Scientist: The target is the FMN reductase (NADH) RutF from Acidipropionibacterium: MFRQYPAGAAVLTARGAAGPVGMTVSSLASVSVRPAMVSLSMGHGSITLAALEEGSRVVLHPLEAGQEQLGNEFAHHGISELRTRWMVSSEQVPCLDVPTARLHCEVVRMVDVGSATVVVLEVDRIEPGRRGHDALVWLGRRWRTIPR

The starting minibinder is: MPPRYYVITVRSLKYLARQLRQVLRRARGRTIVDVVIEDEDVPPLEVLNIAMNVLEDMAEELKDADVIIFVVFDDDEEARRRRRERARRSR

The predicted pose of the binder on its target:
């Protein structure tokens, strides 16, 4: 049913106990502007979800047109080999050196809803991405672009 | 003022933590370290994990530095030359 509704897409990265984790999320939505809050859902069985709890620091990389391959590479739980350039700062939260915005977030709520968990994130720092690029959304089990 | 810039090349994980600590002991202000993977058998996520662990271990020592570590692949000779030149200029 909901495959006919566009969903915001991003790559989420975080630090797990056994090392960096990351996955593509295709359910990104704005929840609040002040404070800046977004939500997403993650399926059970995800190694990335297993690494998160309230208070966890994560980085979101909202996808833009031309980044379909990046989205596909992270679409499965459990990263093994990625040619994407990684970086980490003194905060020890891993993120991707890609031309998207980077939203630095803290997990404020996690709600188990059947076969998935809804994760609510507060955004406390934004590194801007490139201007003028169309957003990438997930619709009908494929990538689509929309003007921003 | 440009950040301090260092390059570490990695063919195996064996010495990476030591190499990182040696570089990071010198970190002052904005500091960028490119960790360049030369051997495709070196897993980039494990390189990143080692970097995160070193940053955590040195957190107090680095409290006044603004450090960013990149994990990059060895791509071509021009990129290697550019990194060497940048490292030289940052001194």
């Amino acid at each position: 049913m909901f495959r006919q509704y566009p969903a915001g897409a991003a790559v989420l990265t975080a630090r797990g106990a056994a090392g960096p984790v990351g996955m593509t999320v295709s359910s990104l939505a704005s929840v609040s502007v002040r404070p800046a809050m977004v939500s997403l859902s993650m399926g059970h069985g995800s190694i990335t979800l297993a690494a998160l709890e309230e208070g966890s620091r994560v980085v979101l990389h909202p996808l833009e047109a031309g980044q379909e391959q990046l989205g596909n590479e992270f679409a499965h739980h459990g990263i093994s080999e990625l040619r994407t350039r990684w970086m980490v700062s003194s905060e020890q939260v891993p993120c991707l050196d890609v031309p998207t915005a980077r939203l630095h977030c803290e997990v404020v709520r996690m709600v188990d809803v059947g076969s998935a968990t809804v994760v609510v994130l507060e955004v406390d720092r934004i590194e801007p991405g490139r201007r003028g690029h169309d957003a990438l959304v997930w619709l009908g089990r494929r990538w689509r672009t929309i003007p921003r | 003022m440009p950040p301090r810039y260092y390059v570490i090349t990695v063919r195996s994980l064996k010495y990476l933590a030591r190499q990182l600590r040696q570089v990071l002991r010198r970190a002052r202000g904005r500091t960028i370290v490119d960790v360049v993977i030369e051997d495709e058998d070196v897993p980039p996520l494990e390189v990143l994990n080692i970097a995160m662990n070193v940053l955590e271990d040195m957190a107090e020592e680095l409290k006044d530095a603004d450090v960013i570590i990149f994990v990059v692949f060895d791509d071509d000779e021009e990129a290697r030359r550019r990194r060497r030149e940048r490292a030289r200029r940052s001194r």

Colleague: All the structures and binding effects here come from computation, not from measurement.

Scientist: If we swap in L45->I, does the binder hold onto the target any differently?

Colleague: Yes, it is predicted to lose some hold. In the binder's second helix, L45 rests against target P20, I79 and W86. Isoleucine keeps only I79, and binder I68 also loses target M87. Branching close to the backbone may fit this spot poorly.

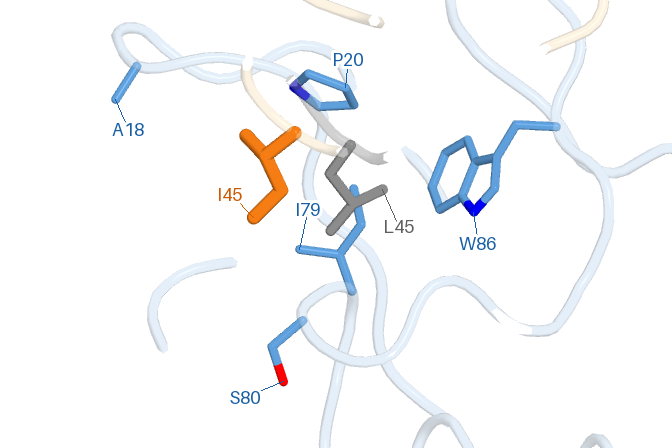
Binder mutation L45->I, with the old side chain gray, the new one orange, and target A18, P20, I79, S80 and W86 blue. Throughout, dashed lines are the polar contacts of just the one model drawn; the text goes by what most predictions agree on, which may be fewer bonds.

Scientist: I'm deciding whether to order E40->D. Does it bind better or worse than the starting design?

Colleague: Neither; predicted binding is about the same. Binder loop residue E40 has no lasting target contact, and the shorter aspartate only grazes target R83. The starting design remains the running best.

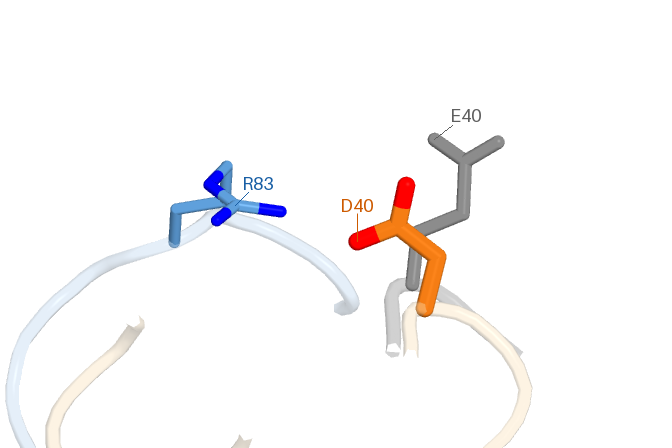
Binder mutation E40->D with target R83.

Scientist: Does F73->D enhance binding?

Colleague: Yes, it enhances predicted binding and becomes the running best. F73, on the binder's third strand, lies against target R83, whereas the aspartate makes no persistent contact. An acid might suit the neighborhood of an arginine, but the contacts in this variant don't explain the gain.

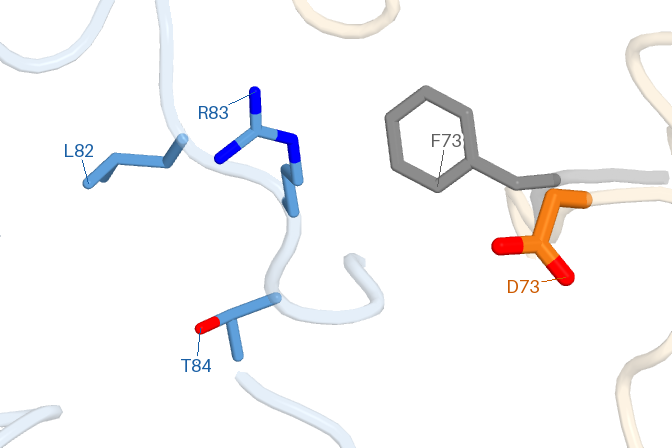
Binder mutation F73->D with target L82, R83 and T84.

Scientist: Does the P43->F variant bind more tightly than the running best?

Colleague: Yes, it is predicted to bind more tightly, so it carries forward. The binder's loop proline has no stable target partner, but phenylalanine reaches target E81 and R83. That arginine also gains a hydrogen bond from the backbone of binder V42 and a salt bridge with binder D73. The ring adds packing surface, and removing proline may let the loop settle closer.

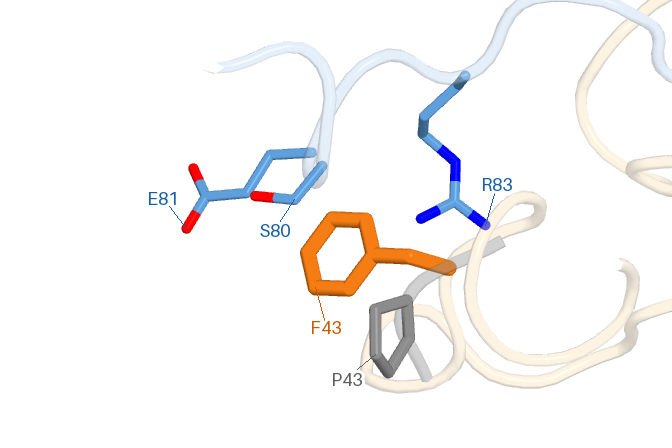
Binder mutation P43->F with target S80, E81 and R83.

Scientist: If we then swap in F43->D, does the hold change?

Colleague: Yes, the modelled hold weakens. Aspartate loses the ring's packing against target E81 and R83, and the backbones of binder E40 and V42 stop hydrogen bonding to R83. This position seems to need packing surface more than a negative charge, which target E81 may repel.

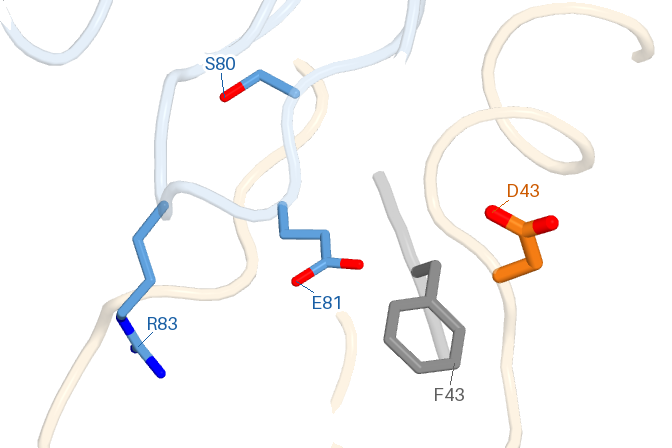
Binder mutation F43->D with target S80, E81 and R83.

Scientist: Would L55->T bind better or worse than the running best?

Colleague: Far worse; predicted binding drops sharply. L55, in the binder's second helix, sits against target V88 and S90. The threonine variant can't be placed reliably on the target, so its contacts are unknown. A smaller, polar residue that favors helices less probably undermines that packing.

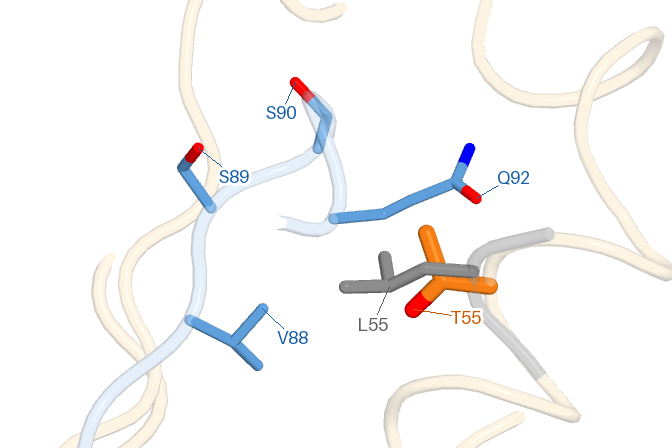
Binder mutation L55->T, laid onto the earlier design's pose, with target V88, S89, S90 and Q92.

Scientist: Does M52->T enhance binding to the target?

Colleague: No, it greatly reduces computed binding. From the same helix, M52 spans target R15, P20, V88 and P94. Threonine keeps R15 and V88 and picks up target Q92, but misses both prolines. The binder loop also loses its backbone hydrogen bonds to target R83. Methionine's long, flexible side chain apparently fills a space that threonine cannot.

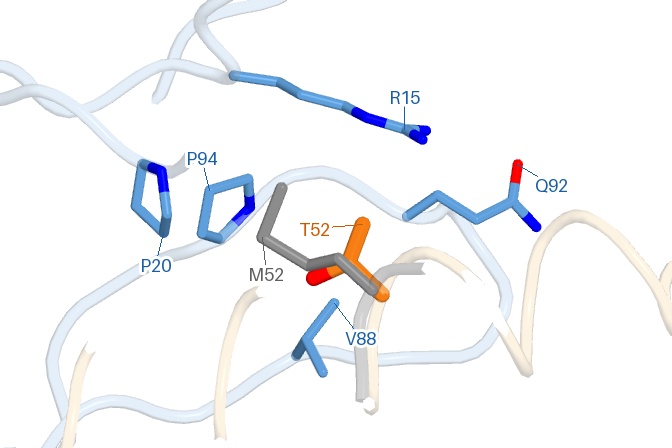
Binder mutation M52->T with target R15, P20, V88, Q92 and P94.

Scientist: Does D73->N bind more tightly than the running best?

Colleague: No; binding is predicted to be much weaker. Binder D73 forms a salt bridge with target R83, which asparagine only brushes. Binder E40 and V42 lose their backbone hydrogen bonds to R83, and binder F43 leaves target E81. Asparagine is nearly the same shape as aspartate, so the charge is probably what matters.

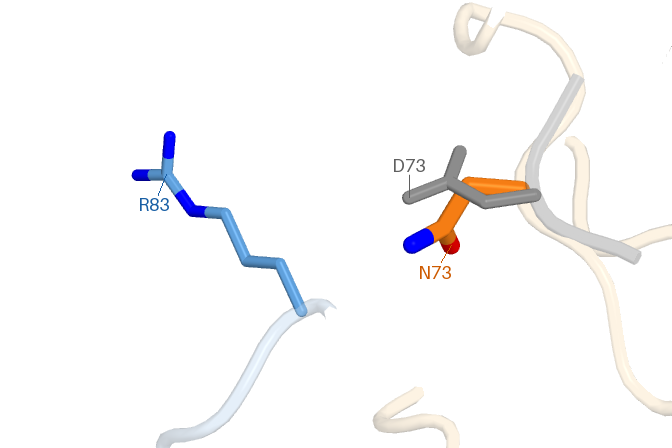
Binder mutation D73->N with target R83.

Scientist: And with D73->A, does the binder hold on any differently?

Colleague: Yes, it loses much of its predicted hold. Alanine has no lasting target contact, and the salt bridge and the same loop contacts disappear. Gains elsewhere, such as binder L48 meeting target M87, don't compensate. Both replacements suggest that D73 positions target R83 for the binder loop to grip.

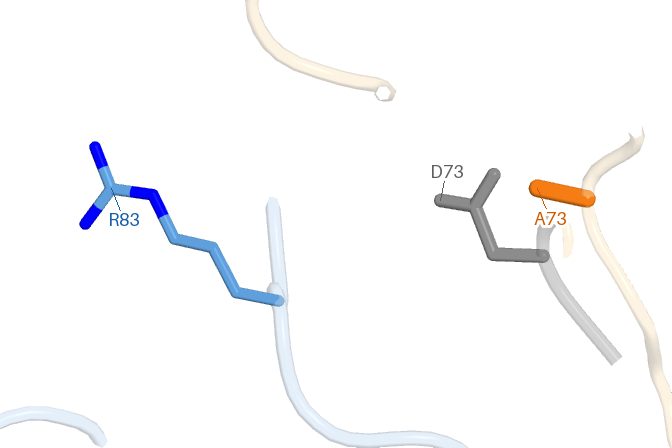
Binder mutation D73->A with target R83.

Scientist: I'm considering ordering L45->A. Is it better or worse than the running best?

Colleague: Better; predicted binding improves, and this becomes the running best. Alanine keeps target P20 and S80 while giving up I79 and W86. Binder N49 gains a hydrogen bond to the backbone of target G19, and binder M52 now touches G19 too. A small side chain may let the helix settle toward that part of the target, whereas isoleucine loses contacts without freeing any room.

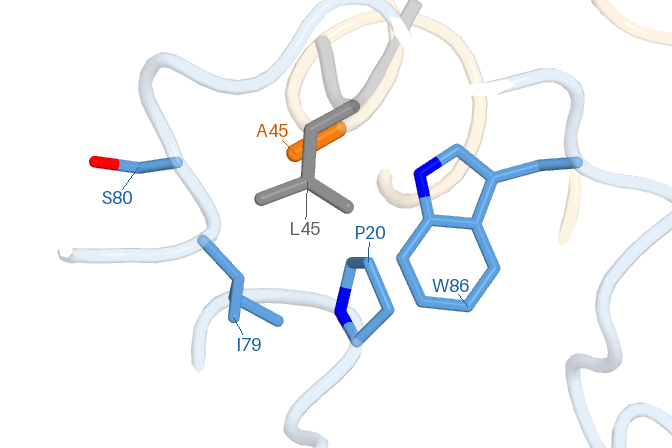
Binder mutation L45->A with target P20, I79, S80 and W86.

Scientist: Does Q19->R in the binder enhance binding?

Colleague: No, computed binding is essentially unaltered. This position is in the binder's first helix, where neither glutamine nor arginine engages the target steadily. The glutamine stays.

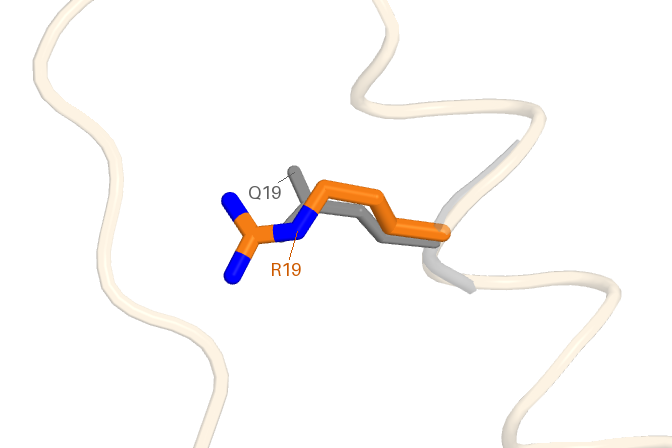
Binder mutation Q19->R, with no target residue close enough to draw.

Scientist: Does the binder's R18->E variant bind more tightly?

Colleague: No, it is expected to bind about as before, so it isn't kept. This is also in the first helix, and neither residue makes a lasting target contact. Even a charge reversal seems to matter little this far from the interface.

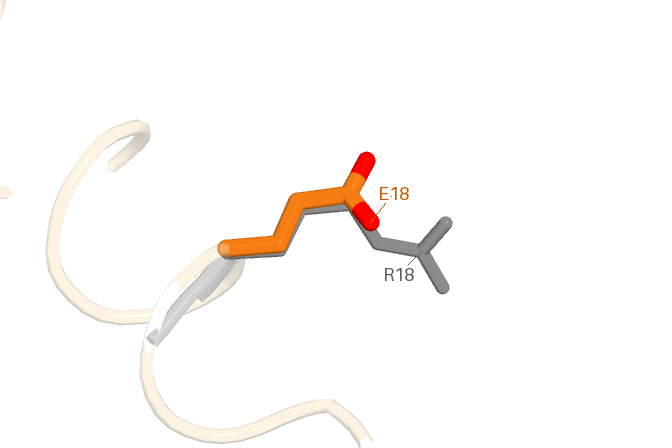
Binder mutation R18->E, with no target residue near enough to show.

Scientist: If we swap in N49->D, is the hold any different?

Colleague: Not really; the predicted hold is similar. N49, in the binder's second helix, lies against target A18 and G19 and hydrogen bonds to their backbone. Aspartate lacks the amide's hydrogen bond donor and keeps only the packing with G19. Those bonds may add little, or a new contact between binder F43 and target R83 may offset their loss. N49 stays.

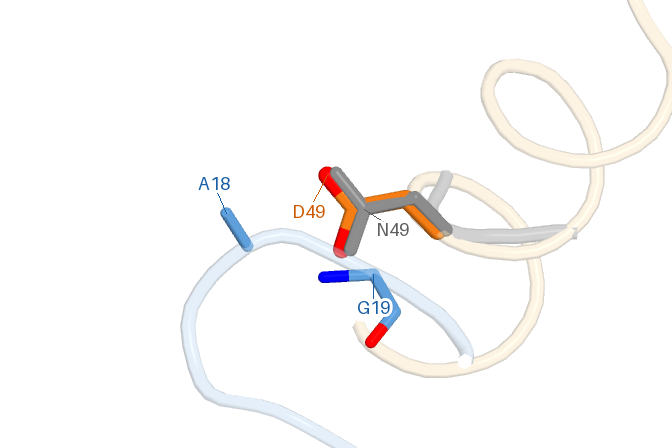
Binder mutation N49->D with target A18 and G19.

Scientist: Should I expect V67->P to bind better or worse than the running best?

Colleague: Much worse; modelled binding falls steeply. V67, on the binder's third strand, makes a backbone hydrogen bond with the backbone of target S90. No trustworthy bound arrangement emerges for the variant. Proline has no backbone NH and restricts the chain's shape, so it probably disrupts the strand pairing.

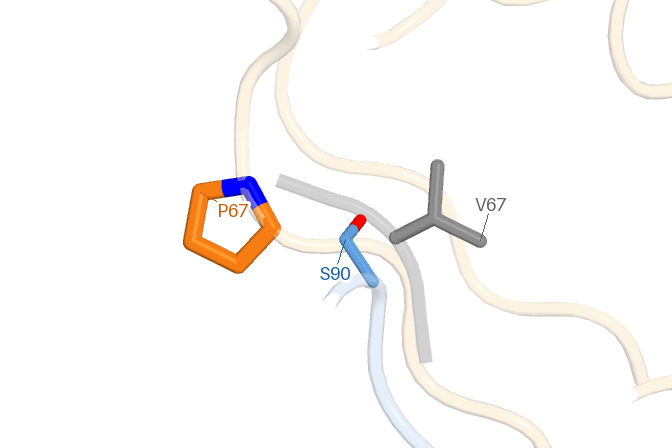
Binder mutation V67->P, laid onto the earlier design's pose, with target S90.

Scientist: Does I69->Y enhance binding?

Colleague: No, it sharply reduces predicted binding. Binder I69 continues that strand, pairing backbone to backbone with target V88. The tyrosine variant's placement is uncertain, so there are no dependable new contacts to compare. Tyrosine can make the same backbone bonds, which suggests that its bulky ring is hard to accommodate.

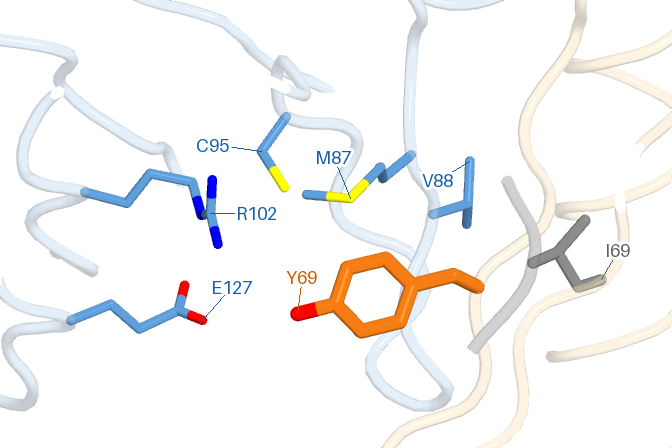
Binder mutation I69->Y with target M87, V88, C95, R102 and E127.

Scientist: Does A79->R bind more tightly than the running best?

Colleague: No; computed binding is weaker. A79, in the binder's third helix, just skims target R85. Arginine forms a salt bridge with target D97, but presses its positive charge close to R85, and binder R82 loses its own bridge to D97. It appears to trade one bridge for another while adding repulsion.

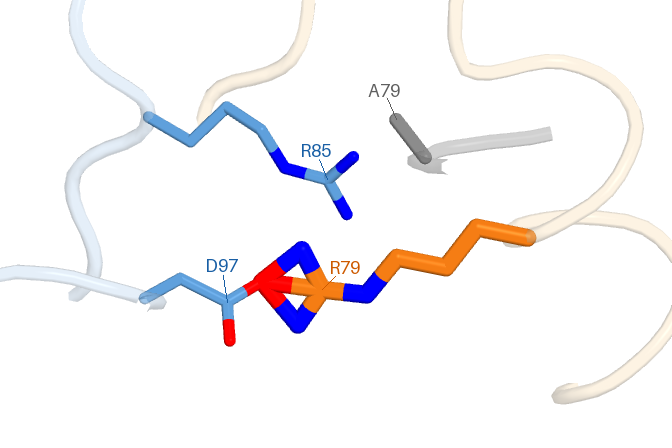
Binder mutation A79->R, with the old binder laid onto the new pose, beside target R85 and D97.

Scientist: If we swap in D76->H, does the binder hold on any differently?

Colleague: Yes, its predicted hold loosens. Binder loop residue D76 forms a salt bridge with target R85. Histidine instead touches and hydrogen bonds to target R83, and the bridge from binder R82 to target D97 also goes. The new contacts seem a poor exchange for those charge pairs.

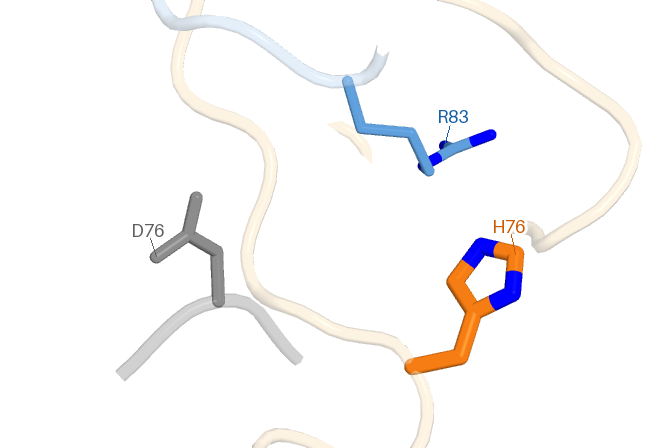
Binder mutation D76->H, with the old binder laid onto the new pose, beside target R83.

Scientist: Which design comes out best overall?

Colleague: The one carrying F73->D, P43->F and L45->A, which is predicted to bind far better than the start and has a confidently modelled interface.

Its sequence is: MPPRYYVITVRSLKYLARQLRQVLRRARGRTIVDVVIEDEDVFPAEVLNIAMNVLEDMAEELKDADVIIFVVDDDDEEARRRRRERARRSR

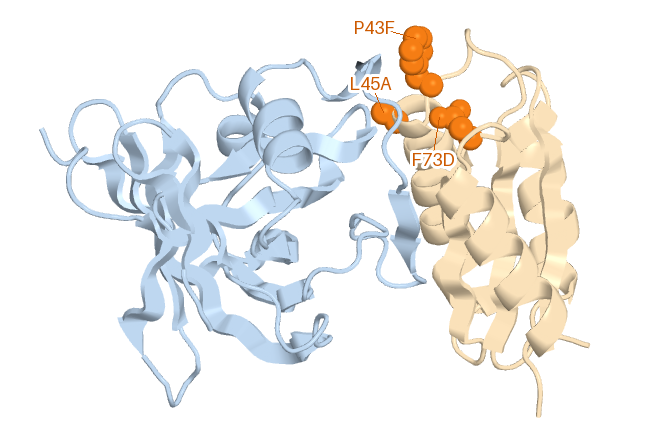
The whole final complex, with the target pale blue, the binder pale orange and the side chains that differ from the start as orange spheres.

Scientist: So what does this target want from a binder?

Colleague: The predictions favor a strand and a helix working together. On the strand, binder V67, I69 and V71 pair with the backbone of target S90, V88 and W86, while binder I68 and F70 cover target M87. On the helix, sizable hydrophobic side chains at binder L48, M52 and L55 cover the target patch around P20, V88 and P94, with a small alanine preferred at 45. Binder N53 and E56 provide polar partners for target R15, though no variant tests them.

They also favor an aromatic ring at binder 43 against target E81, and complementary charges nearby. Binder D73 pairs with target R83, which also bonds to the backbone of binder E40 and V42. Binder D76 pairs with target R85, and binder R82 with target D97.

In the binder, the predictions argue most strongly against proline at 67, tyrosine at 69, threonine at 52 or 55, and losing the negative charge at 73. They also disfavor isoleucine at 45, aspartate at 43, histidine at 76, and a positive charge at 79 beside target R85.